The target is ribosomal RNA large subunit methyltransferase E.

Target sequence: MKRSKSSRRWLDEHVNDPFVKRAQKDGLRSRSSYKLIELNEKDKLIRPGMLVMDLGSAPGGWSQVAGGIVGEKGRVLATDILPMGGLDNVDFVQGDFTEDAVFQQILDMLDGRQPDLIVSDIAPNISGVAAADQAASMYLVELTLDMVRQVLKPGGNYVVKVFQGEGSDEFLKDVRSSFEKVVIRKPEASRPRSREVYLVAKGFKG

Starting nanobody, numbered sequentially along the chain: QVQLQESGGGLVQAGGSLRLSCAASGSNFRYNRPGWYRQAPGKQREFVAISYFKHTVYAGSVKGRFTISRDNAKNTVYLQMNSLEPEDTAVYYCNVMPLTLRYWGQGTQVTVSA

Computed backbone of the complex, before any changes:
């Protein structure tokens, strides 16, 4: 089957990506797992026994990493509209968490507890129209911050992927208004051409 | 099921103004991303404006002339179109996008005469 020039370039970059190859060798669900591993090493985000929420979790790369660290005495609560295979120490809710029924299911599973950490590596499907794609990405991160404000434990932490562009500076200011300290990280596992960065926000003011 | 009802189109002279409205039902509008697109005869549908939470985004061709706004209590999105030009002539569609779903209105005609 003949592939387009842009499709072939994407495939070549993905197939030859050392983090994709490493994830396959290490039994990890996604190269994105290494982004969380790097962030955790630098910022000390996840400890045994923690309750961690993973928003937009499928296929489970971040949940896999977090579940391994929090252990049997901790828990990861993961959610995505896409299905996700089971993982040790991870509870999964499939659905759109902006729907009242799904959000209530998440609250029921929290059972009055508040997450110590909320993480999200969520991204929209690309349409090819830059302004619309940037708006779609910023819409998704605003949804995760809304969840943070509803359920995150006071003093808890938040990690979110943000694509730099229109709206991202204002979003950063909004996050800083709710957290004691916010830093911007660019993991080595991020592709160099991507405008993605990660906000690491510590000390939720409640 | 989200249902969309557009209104406010019509004929206007160049330099004039129109205000489009789109009422949505069956959705939690606060968590939506309502927007406007347009399609001129023989052309592809193009992006005009999007609103999400407190933010607005515009196509370059309409910046400074068009303003998108919303009333979450009424589940309604608006497009205020000022300084209209003949090239703004098109059918204008609203859409709402809860998460990844896309719902479109039937469109309202805007015609700008020279």
């Amino acid at each position: 089957m003949k592939r387009s020039k842009s499709s072939r370039r994407w495939l070549d970059e993905h197939v030859n990506d050392p983090f994709v190859k490493r994830a396959q060798k290490d039994g990890l669900r996604s190269r994105s797992s290494y982004k969380l591993i790097e962030l955790n090493e630098k910022d000390k985000l996840i400890r045994p026994g923690m309750l961690v929420m993973d928003l937009g979790s499928a296929p489970g790369g971040w949940s896999q990493v977090a579940g391994g660290i929090v252990g049997e005495k901790g828990r990861v609560l993961a959610t995505d509209i896409l299905p996700m295979g089971g993982l040790d120490n991870v509870d999964f809710v499939q659905g759109d968490f902006t729907e009242d029924a799904v959000f209530q299911q998440i609250l029921d599973m929290l059972d009055g507890r508040q997450p110590d950490l909320i993480v999200s590596d969520i991204a929209p499907n690309i349409s090819g129209v830059a302004a619309a794609d940037q708006a779609a990405s910023m819409y998704l991160v605003e949804l995760t911050l809304d969840m943070v404000r509803q359920v995150l434990k006071p003093g808890g932490n938040y990690v979110v992927k943000v694509f730099q562009g229109e709206g991202s500076d204002e979003f950063l200011k909004d996050v800083r208004s709710s957290f004691e300290k916010v830093v911007i990280r660019k993991p080595e596992a991020s592709r160099p051409r991507s405008r993605e960065v990660y906000l690491v926000a510590k000390g939720f003011k409640g | 099921q989200v249902q969309l009802q557009e209104s406010g189109g019509g004929l206007v002279q160049a330099g004039g103004s129109l205000r489009l409205s789109c009422a949505a039902s069956g959705s939690n509008f606060r968590y939506n991303r309502p927007g406007w697109y347009r399609q001129a005869p023989g052309k592809q549908r193009e992006f005009v404006a999007i609103s999400y939470f407190k933010h607005t985004v515009y196509a370059g061709s309409v910046k400074g002339r068009f303003t998108i706004s919303r009333d979450n209590a009424k589940n309604t999105v608006y497009l205020q179109m000022n300084s209209l030009e003949p090239e703004d002539t098109a059918v204008y569609y609203c859409n709402v996008m809860p998460l990844t779903l896309r719902y479109w209105g039937q469109g309202t005609q805007v015609t700008v005469s020279a």

All structures here are computed rather than measured, and each change in binding reflects how a structure prediction model scores that variant's interface.

## Candidate 1: H55G

His55, in the binder's CDR2, hydrogen bonds to the target's Glu142 and rests against Glu142 and Glu170. With the swap H55G, predicted affinity falls, and the starting design remains the parent. The variant has no reliable modelled pose, but glycine plausibly costs both a polar contact and some rigidity in the loop.

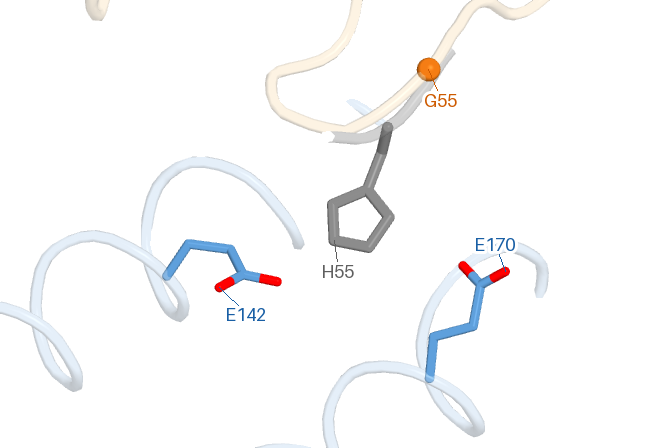
H55G is shown near the target's Glu142 and Glu170, with the old side chain in gray, the new residue in orange and target residues in blue. Throughout, dashed lines are the polar contacts of just the one model drawn; the discussion ignores those that don't recur across predictions.

## Candidate 2: Y31L

The swap Y31L falls in CDR1, where Tyr31 lies against the target's Thr98, Leu143 and Asp146, hydrogen bonds to Asp146, and makes a backbone hydrogen bond to Tyr139. The candidate is superior by the score and becomes the parent. Leu31 keeps the Thr98 and Leu143 contacts and the backbone bond, while the binder's Phe53 now reaches Asp146. A compact hydrophobic side chain seems to suit this site well enough to outweigh the lost hydrogen bond.

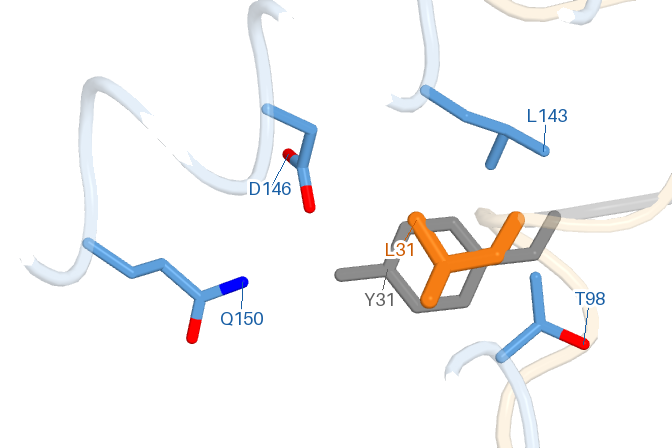
Y31L is shown with the target's Thr98, Leu143, Asp146 and Gln150.

## Candidate 3: L31I

L31I exchanges the leucine that touches the target's Thr98 and Leu143 for its isomer. Predicted binding is weaker, so leucine stays. Ile31 makes the same contacts, including the backbone bond to Tyr139, but the binder's Asn28 loses a hydrogen bond to the target's Asp100. Branching next to the backbone may disturb how the rest of CDR1 lies.

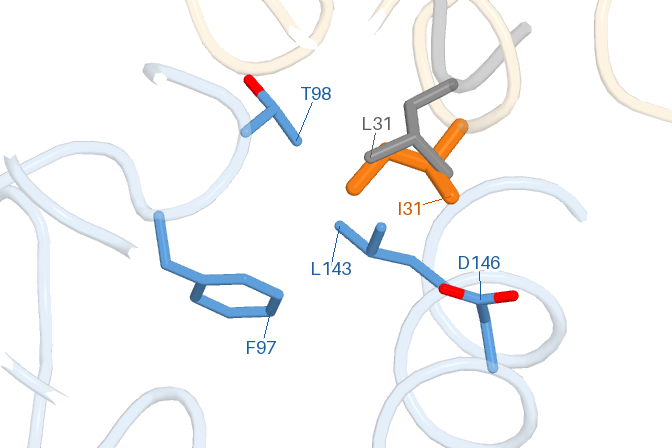
L31I is shown with the target's Phe97, Thr98, Leu143 and Asp146.

## Candidate 4: F53H

Phe53 of CDR2 spreads across the target's Tyr139, Glu142, Leu143 and Asp146, and F53H gives it a smaller, more polar ring. The result is a large predicted loss, and the swap is dropped. No dependable pose emerges, though histidine probably covers this stretch of helix less well than a phenyl ring.

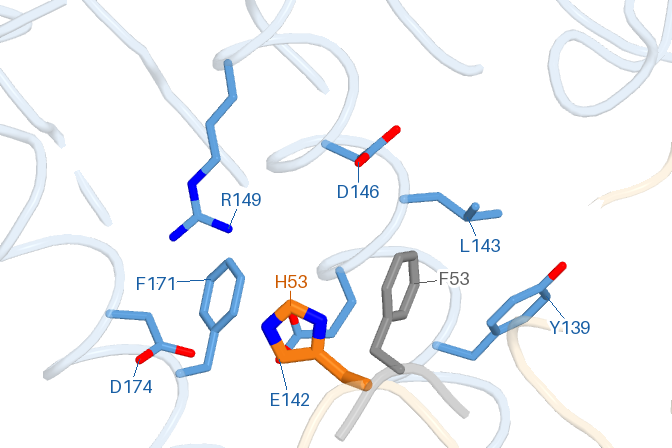
F53H is laid onto the parent's pose, among target residues including Tyr139, Glu142, Leu143 and Asp146.

## Candidate 5: N32E, R33S and F53Y

In CDR1, N32E replaces an asparagine that only grazes the target's Tyr139, and R33S shortens an arginine lying on Ala136 and Tyr139. F53Y adds a hydroxyl to the ring over Tyr139, Glu142, Leu143 and Asp146. Together the swaps are predicted to be very harmful, and none is kept. The binder cannot be placed with confidence. Lost packing at 33 or added polarity at 32 or 53 could be responsible, but their effects cannot be separated.

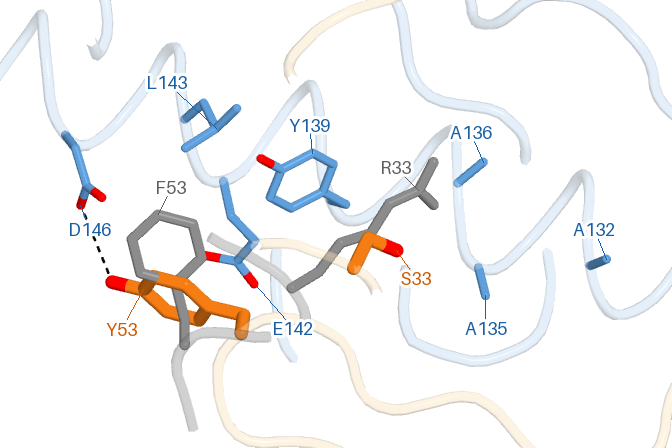
F53Y and R33S are shown with target residues including Ala136, Tyr139, Glu142 and Leu143.

## Candidate 6: F53K

F53K puts a flexible, positive side chain where Phe53 meets the target's Tyr139, Leu143 and the acidic Glu142 and Asp146. Predicted affinity falls sharply, leaving the parent unchanged. The pose is uncertain, but the outcome suggests, as with histidine, that a possible pairing with the acids cannot replace a broad nonpolar face.

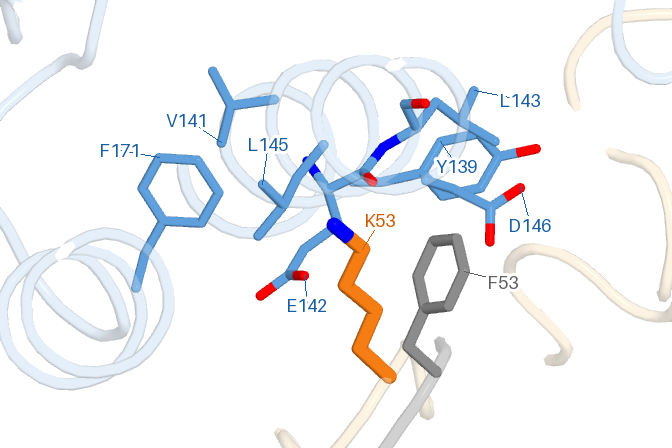
F53K is laid onto the parent's pose, near target residues including Tyr139, Glu142, Leu143 and Asp146.

## Candidate 7: L31K, Y52D and P98F

L31K places a charge at the binder's contact with Thr98 and Leu143. Y52D removes a CDR2 ring that covers the target's Ala135, Met138, Tyr139 and Glu142, and P98F enlarges a CDR3 proline that brushes the target's Asp96, Thr98 and Tyr139. The candidate is far inferior by the score and is discarded. It yields no trustworthy pose. Charges at two packing sites are a plausible cause, although no single swap can be blamed.

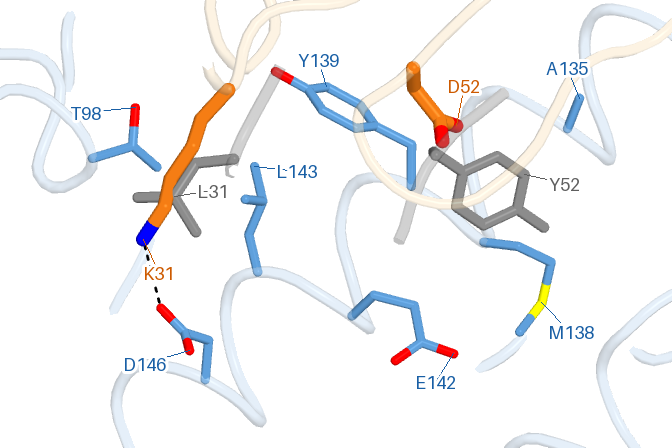
L31K and Y52D are shown with target residues including Thr98, Met138, Tyr139, Glu142 and Leu143.

## Candidate 8: R33I

The binder's Arg33 rests on the target's Ala136 and Tyr139, and R33I makes it shorter, branched and uncharged. A predicted loss follows, so arginine is retained. Ile33 touches the same residues, but the pose shifts. The framework's Tyr37 gains contacts with Val129 and Ala132, and Phe47 with Ala131. Meanwhile, CDR1 loses Asn28's hydrogen bond to Asp100, Arg30's salt bridge to Asp146 and Leu31's contact with Thr98. The branched side chain may fit only at the expense of these contacts.

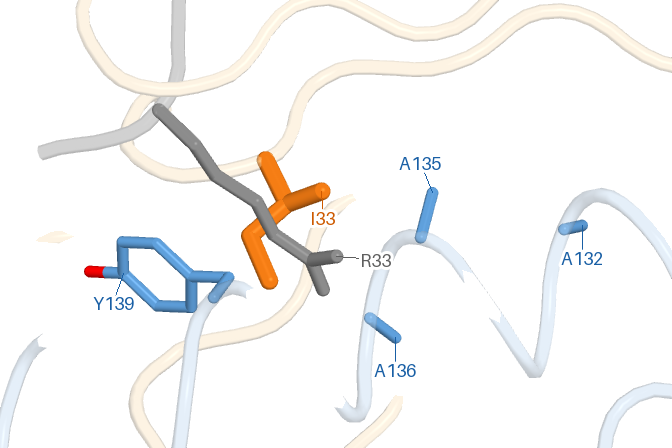
R33I is shown with the target's Ala132, Ala135, Ala136 and Tyr139.

## Candidate 9: Y52N

Y52N trades the binder's ring on Ala135, Met138, Tyr139 and Glu142 for a small amide. Predicted binding is much weaker, and the parent keeps its tyrosine. There is no convincing pose to inspect, but asparagine is probably too short and polar to cover this largely hydrophobic patch.

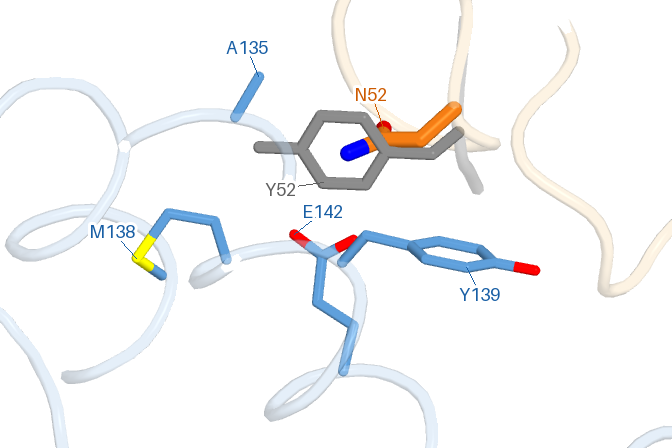
Y52N is shown with the target's Ala135, Met138, Tyr139 and Glu142.

## Candidate 10: L31F, Y52T and F53V

L31F enlarges the binder residue touching Thr98 and Leu143, while Y52T and F53V shrink the two rings that lie along the target's helix from Ala135 to Asp146. The combination brings a large predicted loss and is not carried forward. Its pose is unresolved. Losing both rings would be consistent with the single swaps at 52 and 53, so little can be concluded about Phe31.

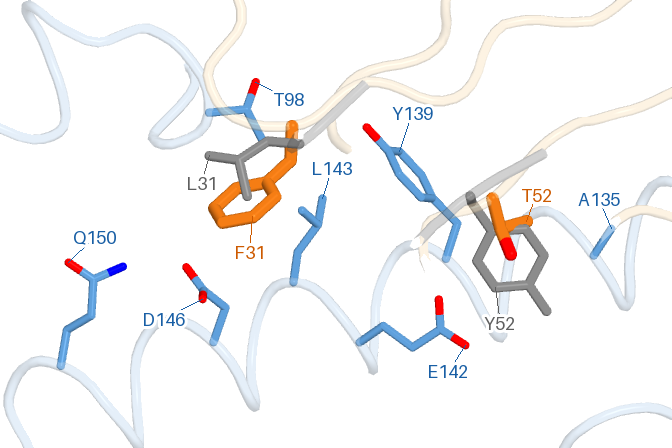
L31F and Y52T are shown with target residues including Thr98, Ala135, Tyr139 and Leu143.

## Candidate 11: L31Q

L31Q introduces a polar amide where Leu31 meets the target's Thr98 and Leu143. The swap is predicted to be harmful, and leucine remains. Gln31 keeps the Leu143 contact and the backbone bond to Tyr139, and it hydrogen bonds to Asp146, but it loses Thr98. Tyrosine and glutamine both make that Asp146 bond and both trail leucine, suggesting that nonpolar fit matters more here.

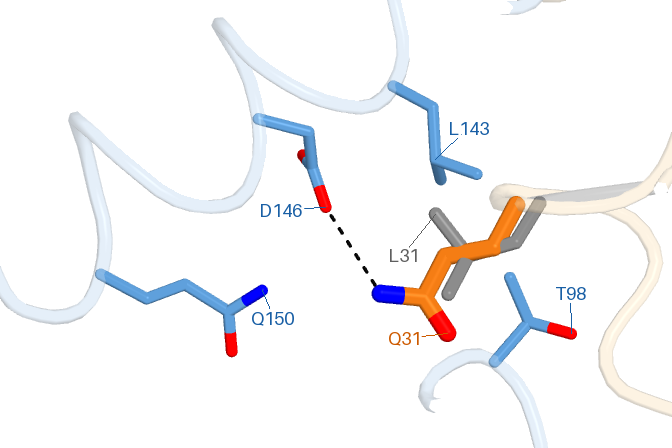
L31Q is shown with the target's Thr98, Leu143, Asp146 and Gln150.

## Candidate 12: R33M

R33M replaces the arginine on the target's Ala136 and Tyr139 with a neutral, unbranched side chain. Predicted affinity rises markedly, making this candidate the parent. Met33 holds both contacts. Elsewhere in the binder, Ile50 gains a contact with Ala135, and Met97 gains one with Ala136 along with a backbone hydrogen bond to Tyr139. Methionine probably keeps the flexibility that isoleucine lacks, while sparing the cost of burying arginine's charge.

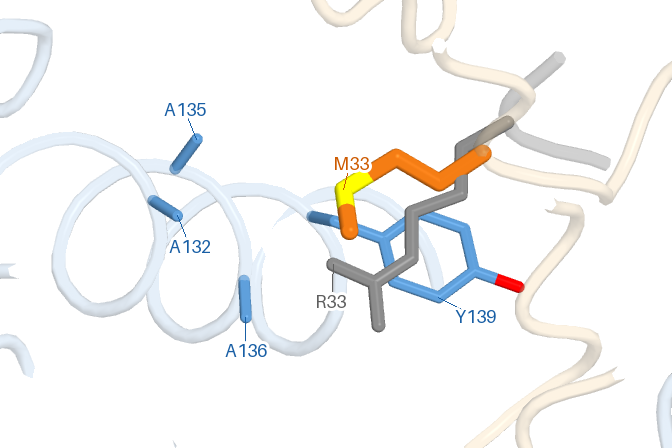
R33M is shown with the target's Ala132, Ala135, Ala136 and Tyr139.

## Candidate 13: N32L, K54R and M97Q

N32L alters the CDR1 residue that skims the target's Tyr139, and K54R exchanges a CDR2 lysine that forms salt bridges with Glu170 and Asp174. M97Q replaces the CDR3 methionine that touches Ala136 and Tyr139 and makes a backbone bond to the latter. The candidate is superior by the score, and all three swaps enter the parent.

Leu32 lightly touches Thr98 and Tyr139, Arg54 keeps both salt bridges, and Gln97 retains the backbone bond without the packing. The binder's Thr100 adds a backbone hydrogen bond to the target's Asn125. A better seated CDR3 might contribute, but the credit cannot go to any one swap.

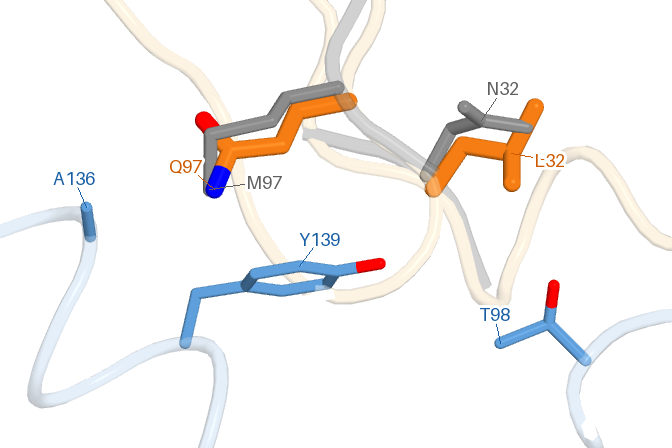
M97Q and N32L are shown with the target's Thr98, Ala136 and Tyr139.

## Candidate 14: M33L

M33L sets a branched hydrophobic residue where Met33 contacts the target's Ala136 and Tyr139. Predicted binding is weaker, so methionine stays. Leu33 keeps both contacts, the binder's Leu99 reaches the target's Thr98, and Arg102 hydrogen bonds to the backbone of the target's Asn125. These contacts do not explain the loss, although the earlier isoleucine result also hints that branching fits poorly here.

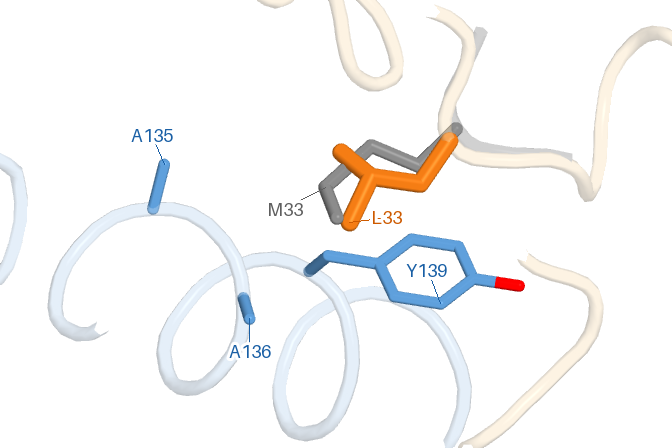
M33L is shown with the target's Ala135, Ala136 and Tyr139.

## Candidate 15: R54G

R54G removes the binder side chain that forms salt bridges with the target's Glu170 and Asp174. The swap is predicted to be harmless, with essentially no change, and the parent is retained. Gly54 makes no consistent contact with the target. The salt bridges therefore appear to add little, perhaps because water competes for these charges.

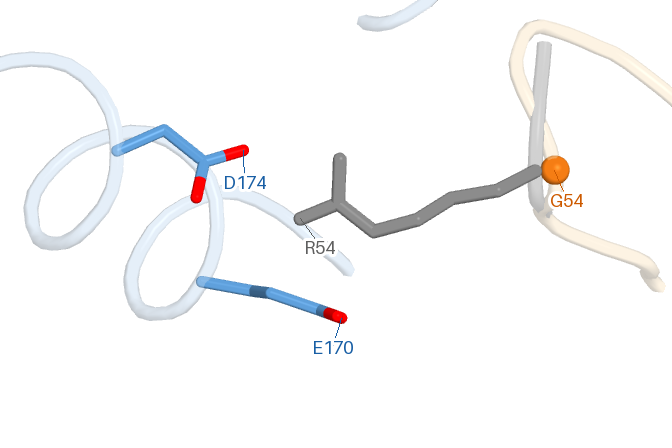
R54G is shown with the target's Glu170 and Asp174.

## The resulting design

The best design is candidate 13, which carries Y31L, N32L, R33M, K54R and M97Q. It is far superior to the starting nanobody by the score, and its interface is predicted with confidence.

Its sequence is: QVQLQESGGGLVQAGGSLRLSCAASGSNFRLLMPGWYRQAPGKQREFVAISYFRHTVYAGSVKGRFTISRDNAKNTVYLQMNSLEPEDTAVYYCNVQPLTLRYWGQGTQVTVSA

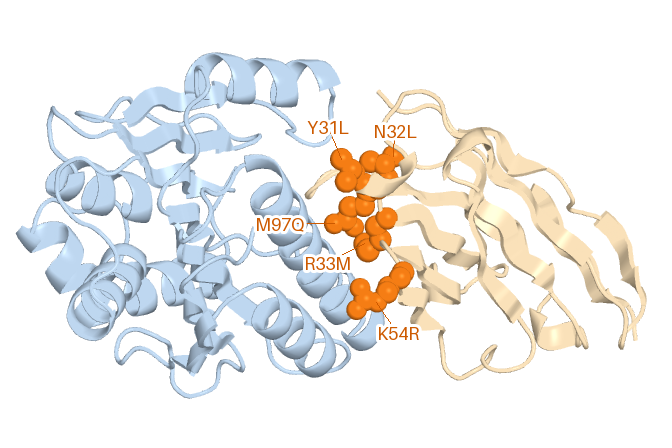
The final complex is shown with the target in pale blue, the binder in pale orange and the side chains that differ from the start as orange spheres.

## What the target asks of a binder

The predictions favor close, mostly nonpolar coverage of the target's helical surface from Ala135 to Asp146, centered on Tyr139 and Leu143. On the binder, they favor leucine at 31, a flexible, neutral methionine at 33, and the aromatic pair Tyr52 and Phe53. Histidine at 55, bonded to the target's Glu142, is preferred to glycine, whereas the salt bridges from position 54 appear dispensable.

The binder's Asn28 and Arg30 pair with the target's Asp100 and Asp146, and its Leu99 rests on the target's Ile81, Asp96, Phe97 and Leu143, though none of these three binder positions is varied here. Leu32 and Gln97 are supported only as part of a combination.

The predictions argue against smaller or more polar replacements for the rings at 52 and 53, against charge or branching at 33, and against isoleucine or polar side chains at 31. At these positions they favor a well-fitting shape over an extra hydrogen bond or a nearby opposite charge.